# A nanobody against a RelE/StbE family toxin

The starting design is a 123-residue nanobody (VHH) that sits with its CDR1 and CDR3 loops against a mostly helical face of the target, a RelE/StbE family addiction module toxin from Actinomycetes. All structures and binding outcomes here are computed, and none is measured.

Target sequence: MKIIFDTQFQADLRRLLRENPSIKHELEDLIDSIYEFEEVPESYNPHQLSHPRGMYSGYWELHLQEGKFDVILIYNYRYNIPVIRFVRIGSHNNLFHNGHR

Starting design: QVQLVESGGGVVQPGRSLRLSCAASGFTSNRGSMGWYRQAPGKQRELVASINLRSGSTNYADSVKGRFTISRDNSKNTMYLQMNSLKPEDTAVYYCARAIVGFSLADEDYLYWGQGTQVTVSS

Computed backbone of the complex, before any changes:
């Protein structure tokens, strides 16, 4: 399994790390678990975004900080190859309402 | 808690050697890269040497290639920098650094840092 960090994900992450440095350690644990188990662990509550008319319909969402705070990571798979793309990270409000894209 | 602690700095004459150590604790992964940065007075911090923790692949800045050797003791979770043929321009604070898994040591925003150890090369 290979992980690709989209340019927008990296920008989101830089902003988030200034506000909440503890995300650094949690992201490292997530990445390490994906490499170890070749999948996103169920402890991150991964699920596919299927709500109509969202810009990320068909993408996947997982939760950081045990879901206690609104910190999510949006990701997607490449078809027929073992690649995960990290697309966005942040709050639901910032990723779905403020972006409009 | 994650922690990086440097040791082995000091004052030496040109042409002599020093060995720096970086003890890492609190890290749960053996993936990613570690390395050494240095910052001389009035200069920007620069990446001097790096090692990939799983493959053992190393890289060096041109200014130290052939003189410095980065290595790791897997059993002790400790990284070393052997510095031979030291020159006055090697005088700097040396920092141990570790990249978040999946990120490059060259990207300073995604690093864990030690506190630094002073190396002074003077006659």
């Amino acid at each position: 399994m290979k992980i690709i960090f989209d340019t927008q994900f990296q920008a989101d992450l830089r902003r988030l790390l200034r506000e909440n440095p503890s995300i650094k350690h949690e992201l490292e644990d997530l990445i390490d678990s994906i490499y170890e188990f070749e999948e996103v662990p169920e402890s991150y509550n991964p699920h596919q975004l299927s709500h109509p008319r969202g810009m990320y319909s068909g993408y996947w969402e997982l939760h950081l900080q045990e879901g206690k705070f609104d910190v999510i990571l949006i990701y997607n798979y490449r078809y027929n190859i073992p690649v995960i793309r990290f697309v966005r990270i942040g709050s639901h409000n910032n990723l779905f309402h403020n972006g409009h894209r | 808690q994650v922690q990086l602690v440097e040791s082995g700095g000091g004052v030496v004459q040109p042409g002599r050697s020093l060995r720096l150590s970086c003890a890492a604790s609190g890290f749960t992964s053996n993936r990613g890269s570690m390395g050494w940065y240095r910052q001389a007075p009035g200069k920007q911090r620069e990446l001097v040497a790096s090692i990939n923790l799983r493959s053992g692949s190393t890289n060096y800045a041109d200014s130290v290639k052939g003189r410095f050797t980065i290595s790791r003791d897997n059993s002790k979770n400790t990284m070393y920098l052997q510095m031979n043929s030291l020159k006055p321009e090697d005088t700097a604070v040396y920092y141990c650094a570790r990249a978040i898994v999946g990120f490059s040591l060259a990207d300073e925003d995604y690093l864990y840092w030690g506190q630094g150890t002073q190396v002074t090369v003077s006659s």

Numbering runs sequentially along each chain and follows no antibody scheme. In CDR1, binder Thr28 and Ser29 hydrogen bond to target Asp29 and Asp32 respectively. Binder Arg31 forms salt bridges with target Asp32 and Glu36 and rests on target Tyr35.

In CDR3, binder Ile100, Val101, Leu111 and Tyr112 gather around target Lys24 and Glu28, while binder Phe103 lies against the hydrophobic target residues Phe5, Leu13 and Leu27. Binder Asp109 and Tyr110 meet the target helix that carries Gln10, Leu13, Arg14 and Leu17.

Each candidate is made from, and compared with, the best design so far, called the reference. Mutations are always in the binder.

## p.Gly102Tyr

According to the prediction, p.Gly102Tyr makes the binder worse at holding the target. Gly102 only grazes target Phe5, and with tyrosine there the binder cannot be placed with confidence. The ring may be too bulky, or the loop may need glycine's backbone freedom. The starting design remains the reference.

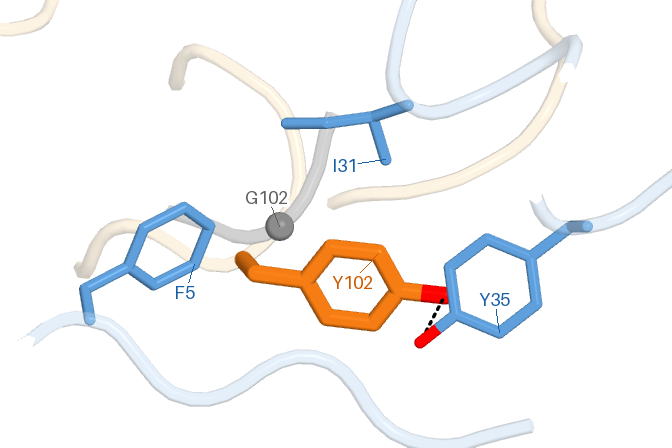
Close-up of p.Gly102Tyr, with the old side chain in gray, the new one in orange, and target Phe5, Ile31 and Tyr35 in blue. Throughout, dashed lines are the polar contacts of just the one model drawn; some don't hold up in repeat predictions, and the text doesn't count them.

## p.Ile100Asp + p.Leu111Gln

Introduce p.Ile100Asp + p.Leu111Gln and predicted binding declines. In the reference, Ile100 lies against target Lys24 and Glu28, and Leu111 makes a backbone hydrogen bond to that lysine. The candidate has no reliable pose. A carboxylate near target Glu28 could be repelled, but both mutations remove hydrophobic surface and their effects cannot be separated.

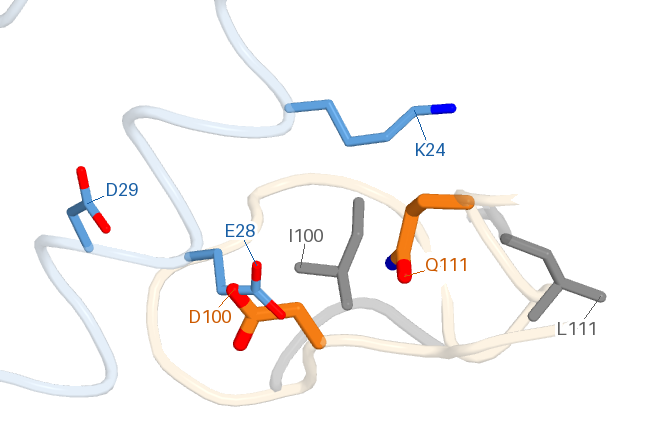
Mutations p.Ile100Asp + p.Leu111Gln laid onto the reference pose, with target Lys24, Glu28 and Asp29.

## p.Val101Ala

The modelled effect of p.Val101Ala is reduced target engagement. Val101 makes a backbone hydrogen bond to target Glu28 and fits against target Glu28, Ile31 and Tyr35. Alanine offers less surface for that packing, which may matter in this sequence, although the candidate's placement is too uncertain to show it.

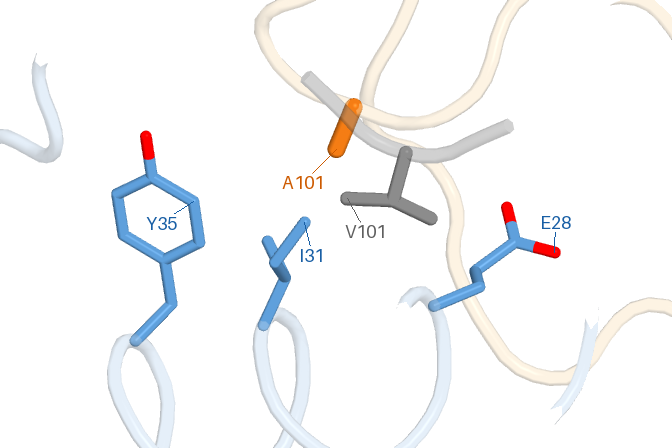
Close-up of p.Val101Ala with target Glu28, Ile31 and Tyr35.

## p.Arg98Phe + p.Leu111Phe

When p.Arg98Phe + p.Leu111Phe is applied, binding is expected to weaken. Arg98 sits at the edge of contact with target Glu28, and Leu111 bonds through its backbone to target Lys24. No trustworthy pose emerges with the phenylalanines. Losing a positive charge near the glutamate is one possible cost, and added bulk is another.

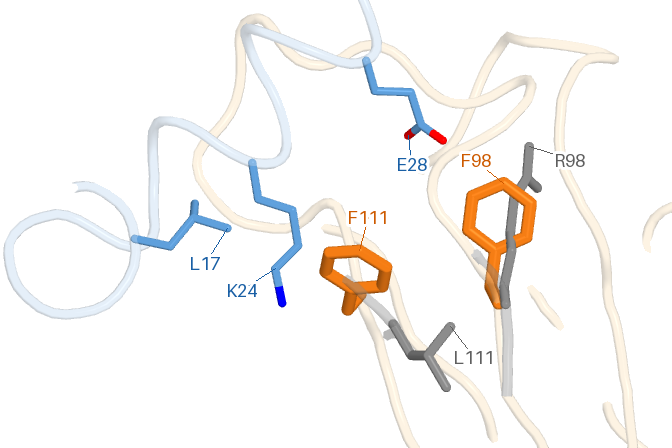
Mutations p.Arg98Phe + p.Leu111Phe laid onto the reference pose, with target Leu17, Lys24 and Glu28.

## p.Ser29Ile + p.Asp109Arg

Of the reference and the p.Ser29Ile + p.Asp109Arg candidate, the better predicted binder is the reference. Ser29 hydrogen bonds to target Asp32, and Asp109 forms a salt bridge with target Arg14. The candidate has no settled pose, but either mutation could hurt: isoleucine lacks the hydroxyl, and arginine would bring like charges together.

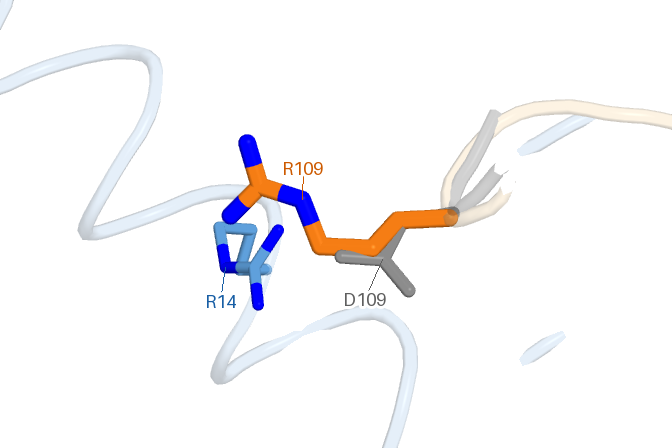
Mutation p.Asp109Arg laid onto the reference pose, with target Arg14.

## p.Ser33Tyr + p.Val101Ala

The prediction is that p.Ser33Tyr + p.Val101Ala loosens the binder's hold. Ser33 has no steady contact with the target, whereas Val101 touches target Glu28, Ile31 and Tyr35. As with p.Val101Ala alone, the complex is uncertain, so tyrosine at binder position 33 does not appear to compensate for the smaller side chain.

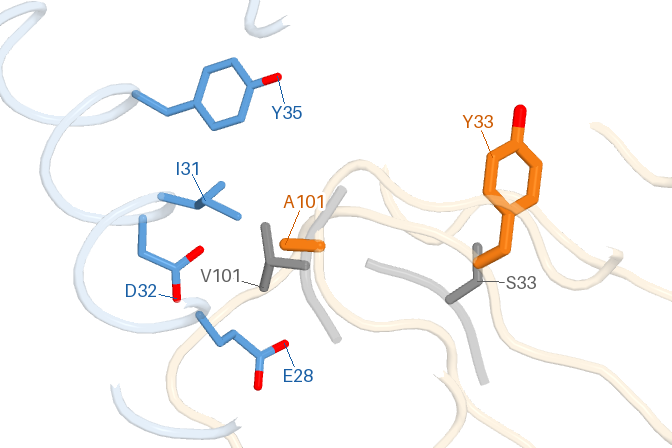
Close-up of p.Ser33Tyr + p.Val101Ala with target Glu28, Ile31, Asp32 and Tyr35.

## p.Asp109Pro + p.Tyr110Leu

Introducing p.Asp109Pro + p.Tyr110Leu leaves predicted binding about the same. Proline gives up the aspartate's salt bridge with target Arg14 and only brushes target Leu17 and Lys24. Leucine keeps the tyrosine's contact with target Leu13, but loses those with target Arg14 and Leu17 and the hydrogen bond to the target's Gln10 backbone.

Binder Asp107 now pairs with target Arg14, which may offset these losses. The reference stays as it is.

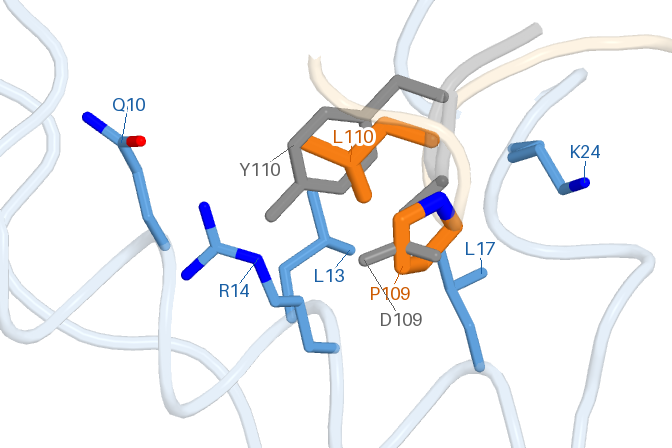
Close-up of p.Asp109Pro + p.Tyr110Leu with target Gln10, Leu13, Arg14, Leu17 and Lys24.

## p.Gly102Phe

With p.Gly102Phe, computed target engagement falls below that of the reference. Glycine's faint contact with target Phe5 gives way to a complex that cannot be modelled confidently. Phenylalanine fares like tyrosine here, which suggests that the trouble lies in the ring or the loss of glycine, and not in the hydroxyl.

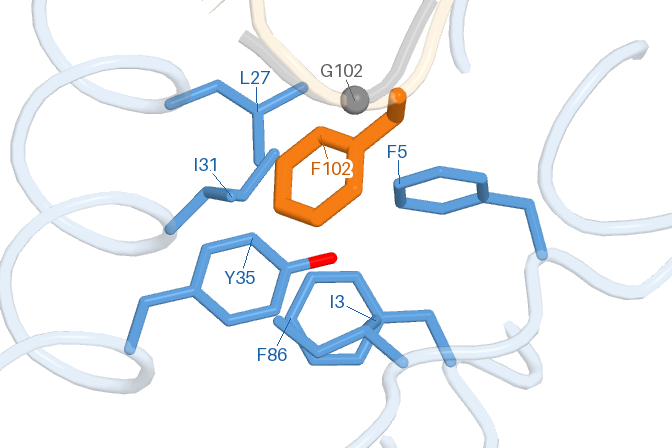
Mutation p.Gly102Phe laid onto the reference pose, with target Ile3, Phe5, Leu27, Ile31, Tyr35 and Phe86.

## p.Val101Ala + p.Tyr112Phe

When p.Val101Ala + p.Tyr112Phe is applied, binding is predicted to strengthen greatly, and this candidate becomes the reference. Ala101 keeps the backbone hydrogen bond to target Glu28 without valine's packing. Phe112 loses tyrosine's hydrogen bond to that glutamate, but its packing extends from target Lys24 to target His25 and Glu28.

Elsewhere, binder Gln1 meets target His25, binder Thr28 gains a backbone hydrogen bond to target Asp32, and binder Ile100 trades target Glu28 for target Leu27. Binder Arg31 loses its salt bridges.

Since p.Val101Ala alone is unfavorable, p.Tyr112Phe makes the difference, at least alongside Ala101. Removing the hydroxyl may let the ring settle more snugly on the helix.

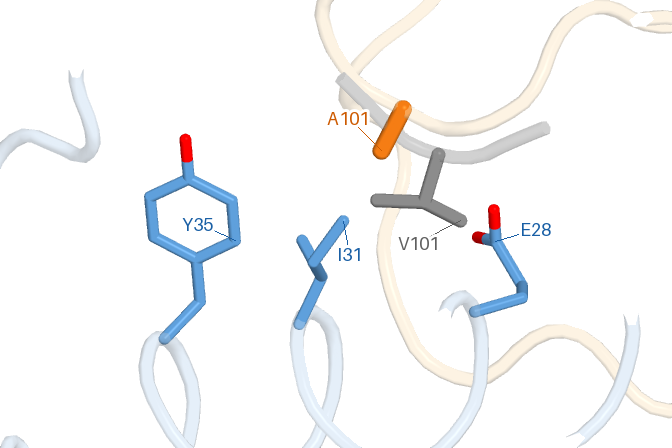
Close-up of p.Val101Ala with target Glu28, Ile31 and Tyr35.

## p.Ile100Leu + p.Phe112Tyr

Between the reference and p.Ile100Leu + p.Phe112Tyr, the prediction favors the reference by far. Ile100 contacts target Lys24 and Leu27, and Phe112 covers target Lys24, His25 and Glu28. The candidate has no dependable placement. This fits a cost for restoring the hydroxyl, although leucine's different branching may contribute.

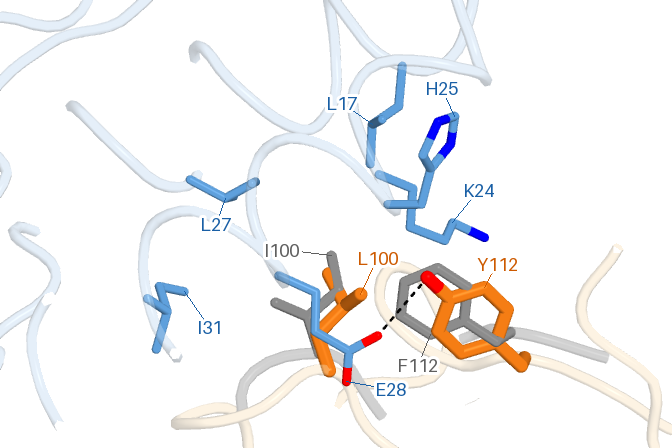
Close-up of p.Ile100Leu + p.Phe112Tyr with target Lys24, His25, Leu27 and Glu28.

## p.Asp109Asn + p.Phe112Tyr

According to the prediction, p.Asp109Asn + p.Phe112Tyr makes the binder far worse at holding the target. Asparagine lacks the charge that pairs Asp109 with target Arg14, and tyrosine adds a polar group to the ring lying on target Lys24, His25 and Glu28. The pose is uncertain, and either mutation could be responsible.

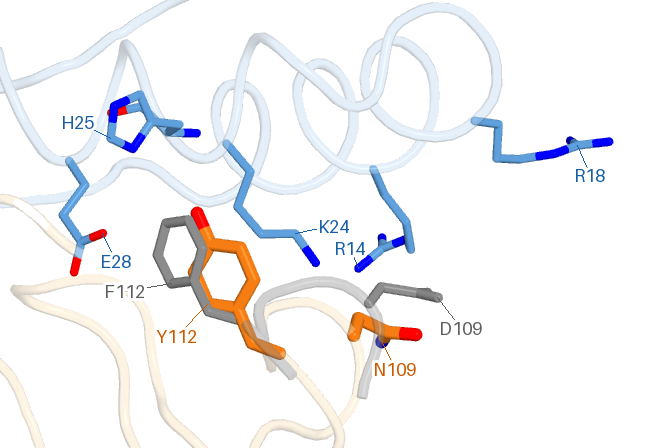
Close-up of p.Asp109Asn + p.Phe112Tyr with target Arg14, Arg18, Lys24, His25 and Glu28.

## p.Arg31Lys + p.Arg98Lys

Introduce p.Arg31Lys + p.Arg98Lys and predicted binding improves, so both mutations join the reference. Lys31 rests on target Tyr35 as arginine does, while Lys98 turns a marginal contact with target Glu28 into a salt bridge. Binder Ser29 also gains a backbone hydrogen bond to target Asp32, and binder Ala101 reaches target Ile31. The new charge pair is a plausible explanation, but neither lysine is tested alone.

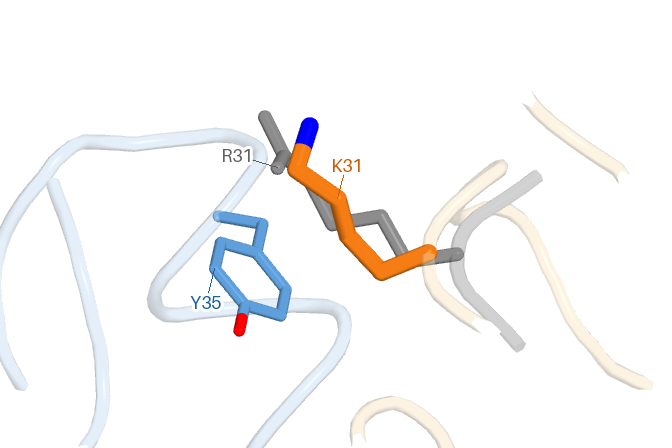
Close-up of p.Arg31Lys with target Tyr35.

## p.Gly102Ile + p.Leu111Phe

The computed effect of p.Gly102Ile + p.Leu111Phe is greatly reduced engagement. Where glycine hardly reaches target Phe5, isoleucine presses against target Ile3, Phe5 and Tyr35. Phe111 retains leucine's backbone hydrogen bond to target Lys24. These contacts do not explain the drop, though strain from replacing glycine is a possibility.

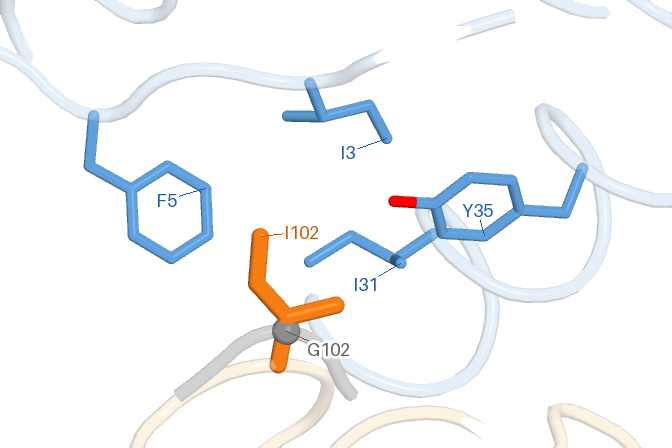
Close-up of p.Gly102Ile with target Ile3, Phe5, Ile31 and Tyr35.

## p.Ala101Ile + p.Gly102Trp

With p.Ala101Ile + p.Gly102Trp applied, binding is expected to weaken sharply. Ile101 keeps alanine's contacts and adds packing against target Glu28, and Trp102 spreads over target Lys2, Phe5 and Tyr35. Binder Thr28 gains a hydrogen bond to target Asp32, while binder Phe27 loses contact with target Glu28. The added bulk may disturb how the loops sit, despite covering more of the target.

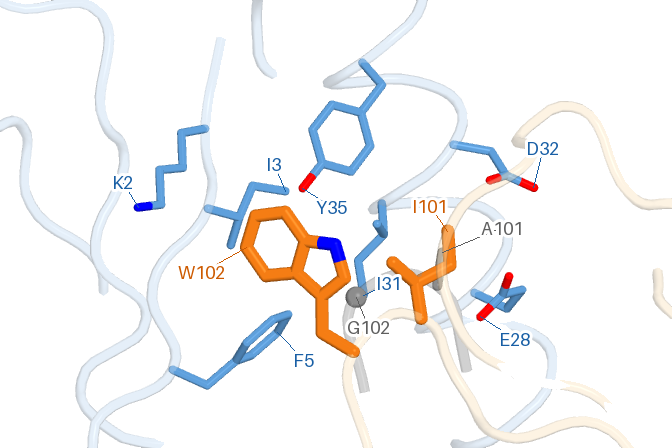
Close-up of p.Ala101Ile + p.Gly102Trp with target Lys2, Phe5, Glu28, Ile31 and Tyr35.

## p.Ile100Val + p.Tyr110His

Of the reference and p.Ile100Val + p.Tyr110His, the reference is much the better predicted binder. Valine still touches target Lys24 and Leu27. Histidine keeps only target Leu13, losing tyrosine's packing against target Arg14 and Leu17 and its hydrogen bonds to target Gln10 and Arg14. A smaller, more polar ring may suit this patch poorly, though the shorter valine could share the blame.

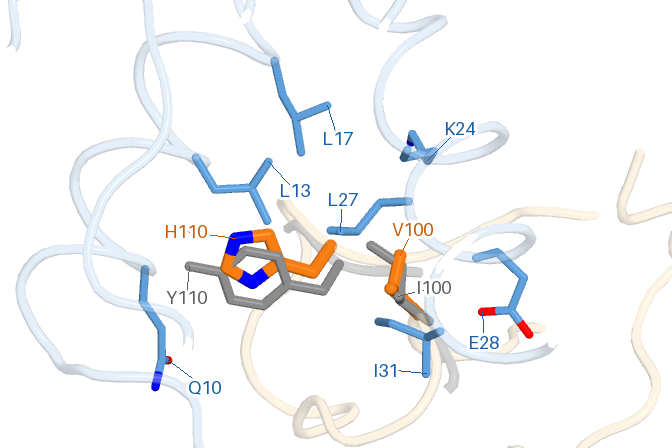
Close-up of p.Ile100Val + p.Tyr110His with target Gln10, Leu13, Leu17, Lys24 and Leu27.

## p.Asp109Thr + p.Phe112Tyr

The prediction gives p.Asp109Thr + p.Phe112Tyr a weaker hold on the target. Threonine stays against target Arg14 but loses the salt bridge. Tyr112 preserves the ring's packing and adds hydrogen bonds to target Glu28 and the target's Lys24 backbone, and binder Thr28 gains one to target Asp32. These bonds apparently fail to repay the lost charge pair, the cost of taking a hydroxyl out of water, or both.

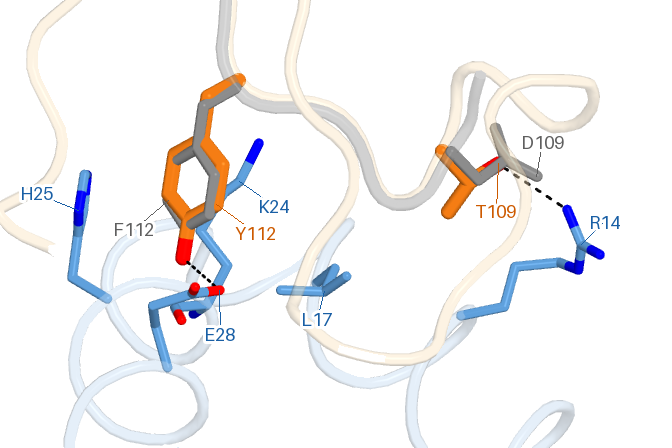
Close-up of p.Asp109Thr + p.Phe112Tyr with target Arg14, Leu17, Lys24, His25 and Glu28.

## p.Lys31Ser

Introducing p.Lys31Ser brings a decline in predicted binding. Serine, like lysine, touches target Tyr35. Binder Thr28 gains a hydrogen bond to target Asp32, and binder Phe27 comes away from target Glu28. A long, positively charged side chain probably suits the aromatic ring and its acidic surroundings better than a short, neutral one.

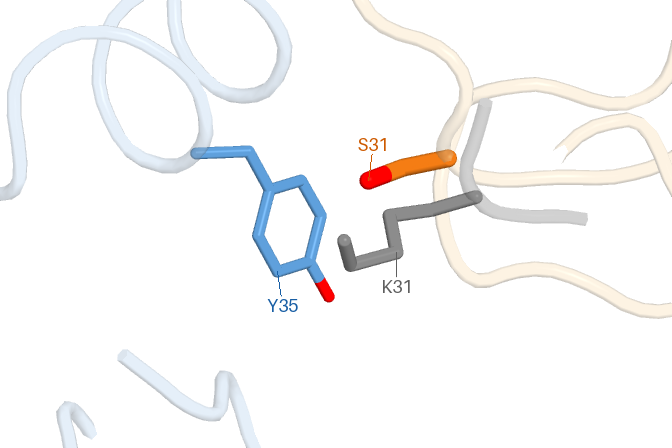
Close-up of p.Lys31Ser with target Tyr35.

## p.Lys31Gly + p.Ile100Val

For p.Lys31Gly + p.Ile100Val, modelled engagement is far below that of the reference. Glycine loses the contact with target Tyr35, while valine stays on target Lys24 and Leu27. Binder Ser29 loses its hydrogen bonds to target Asp32, although binder Thr28 gains bonding and packing there. CDR1 may be less well anchored, but valine's share in the decline is unresolved.

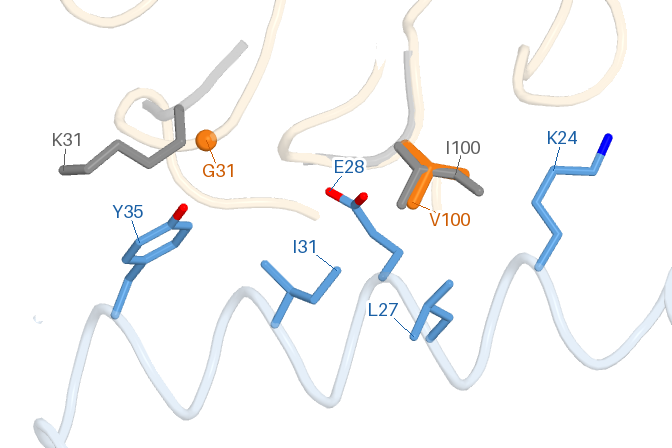
Close-up of p.Lys31Gly + p.Ile100Val with target Lys24, Leu27, Glu28, Ile31 and Tyr35.

## p.Tyr110Phe

When p.Tyr110Phe is applied, binding is predicted to strengthen, and the candidate becomes the reference. Phenylalanine gives up the hydrogen bonds to the target's Gln10 backbone and Arg14. It still lies against target Leu13, Arg14 and Leu17, and now against target Gln10 too. This single mutation suggests that nonpolar coverage is worth more here than the hydroxyl's bonds.

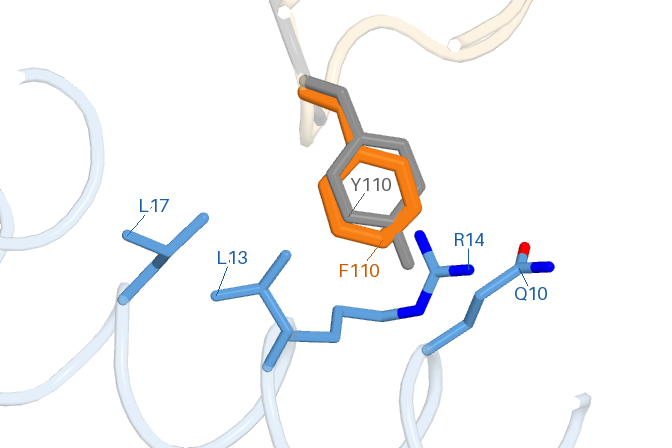
Close-up of p.Tyr110Phe with target Gln10, Leu13, Arg14 and Leu17.

## The resulting design

The best design overall carries p.Arg31Lys + p.Arg98Lys + p.Val101Ala + p.Tyr110Phe + p.Tyr112Phe. It is predicted to bind far better than the starting design, and its interface is modelled with confidence.

Final sequence: QVQLVESGGGVVQPGRSLRLSCAASGFTSNKGSMGWYRQAPGKQRELVASINLRSGSTNYADSVKGRFTISRDNSKNTMYLQMNSLKPEDTAVYYCAKAIAGFSLADEDFLFWGQGTQVTVSS

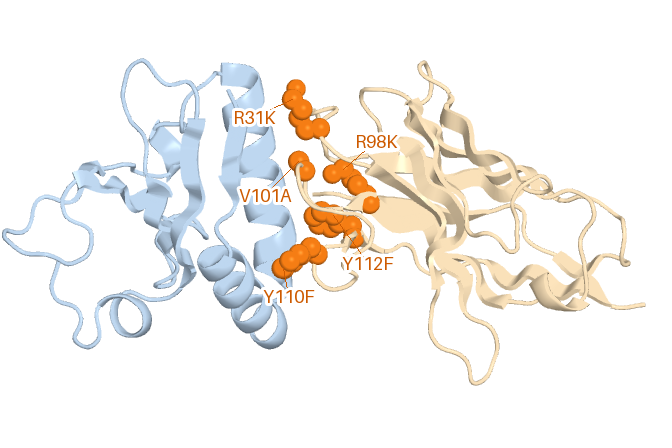
The whole final complex, with the target in pale blue, the binder in pale orange, and side chains that differ from the start as orange spheres.

## What this target wants from a binder

The predictions favor nonpolar aromatic rings against the target's helices: binder Phe110 over target Gln10, Leu13, Arg14 and Leu17, and binder Phe112 over target Lys24, His25 and Glu28. Charged residues have hydrocarbon stems, which may explain why such a polar-looking surface accepts these rings. Binder Ile100 and Phe103 supply further hydrophobic contact. Every candidate replacing Ile100 fares worse, always with a second mutation present, and Phe103 is never varied.

Around this core, the favored design complements the target's charges. Binder Lys98 pairs with target Glu28, and binder Asp107 and Asp109 pair with target Arg14, where one acid may be able to cover for the other. In CDR1, binder Thr28 and Ser29 hydrogen bond to target Asp32, and binder position 31 does better with lysine than serine beside target Tyr35. Binder Ala101 and Leu111 contribute backbone hydrogen bonds, with the alanine succeeding only in the company of Phe112.

The predictions argue against bulky replacements for binder Gly102, against shortening binder Lys31, and, less directly, against placing like charges near target Arg14 or Glu28. They also disfavor ring hydroxyls at binder positions 110 and 112 in this design, even where those hydroxyls form hydrogen bonds.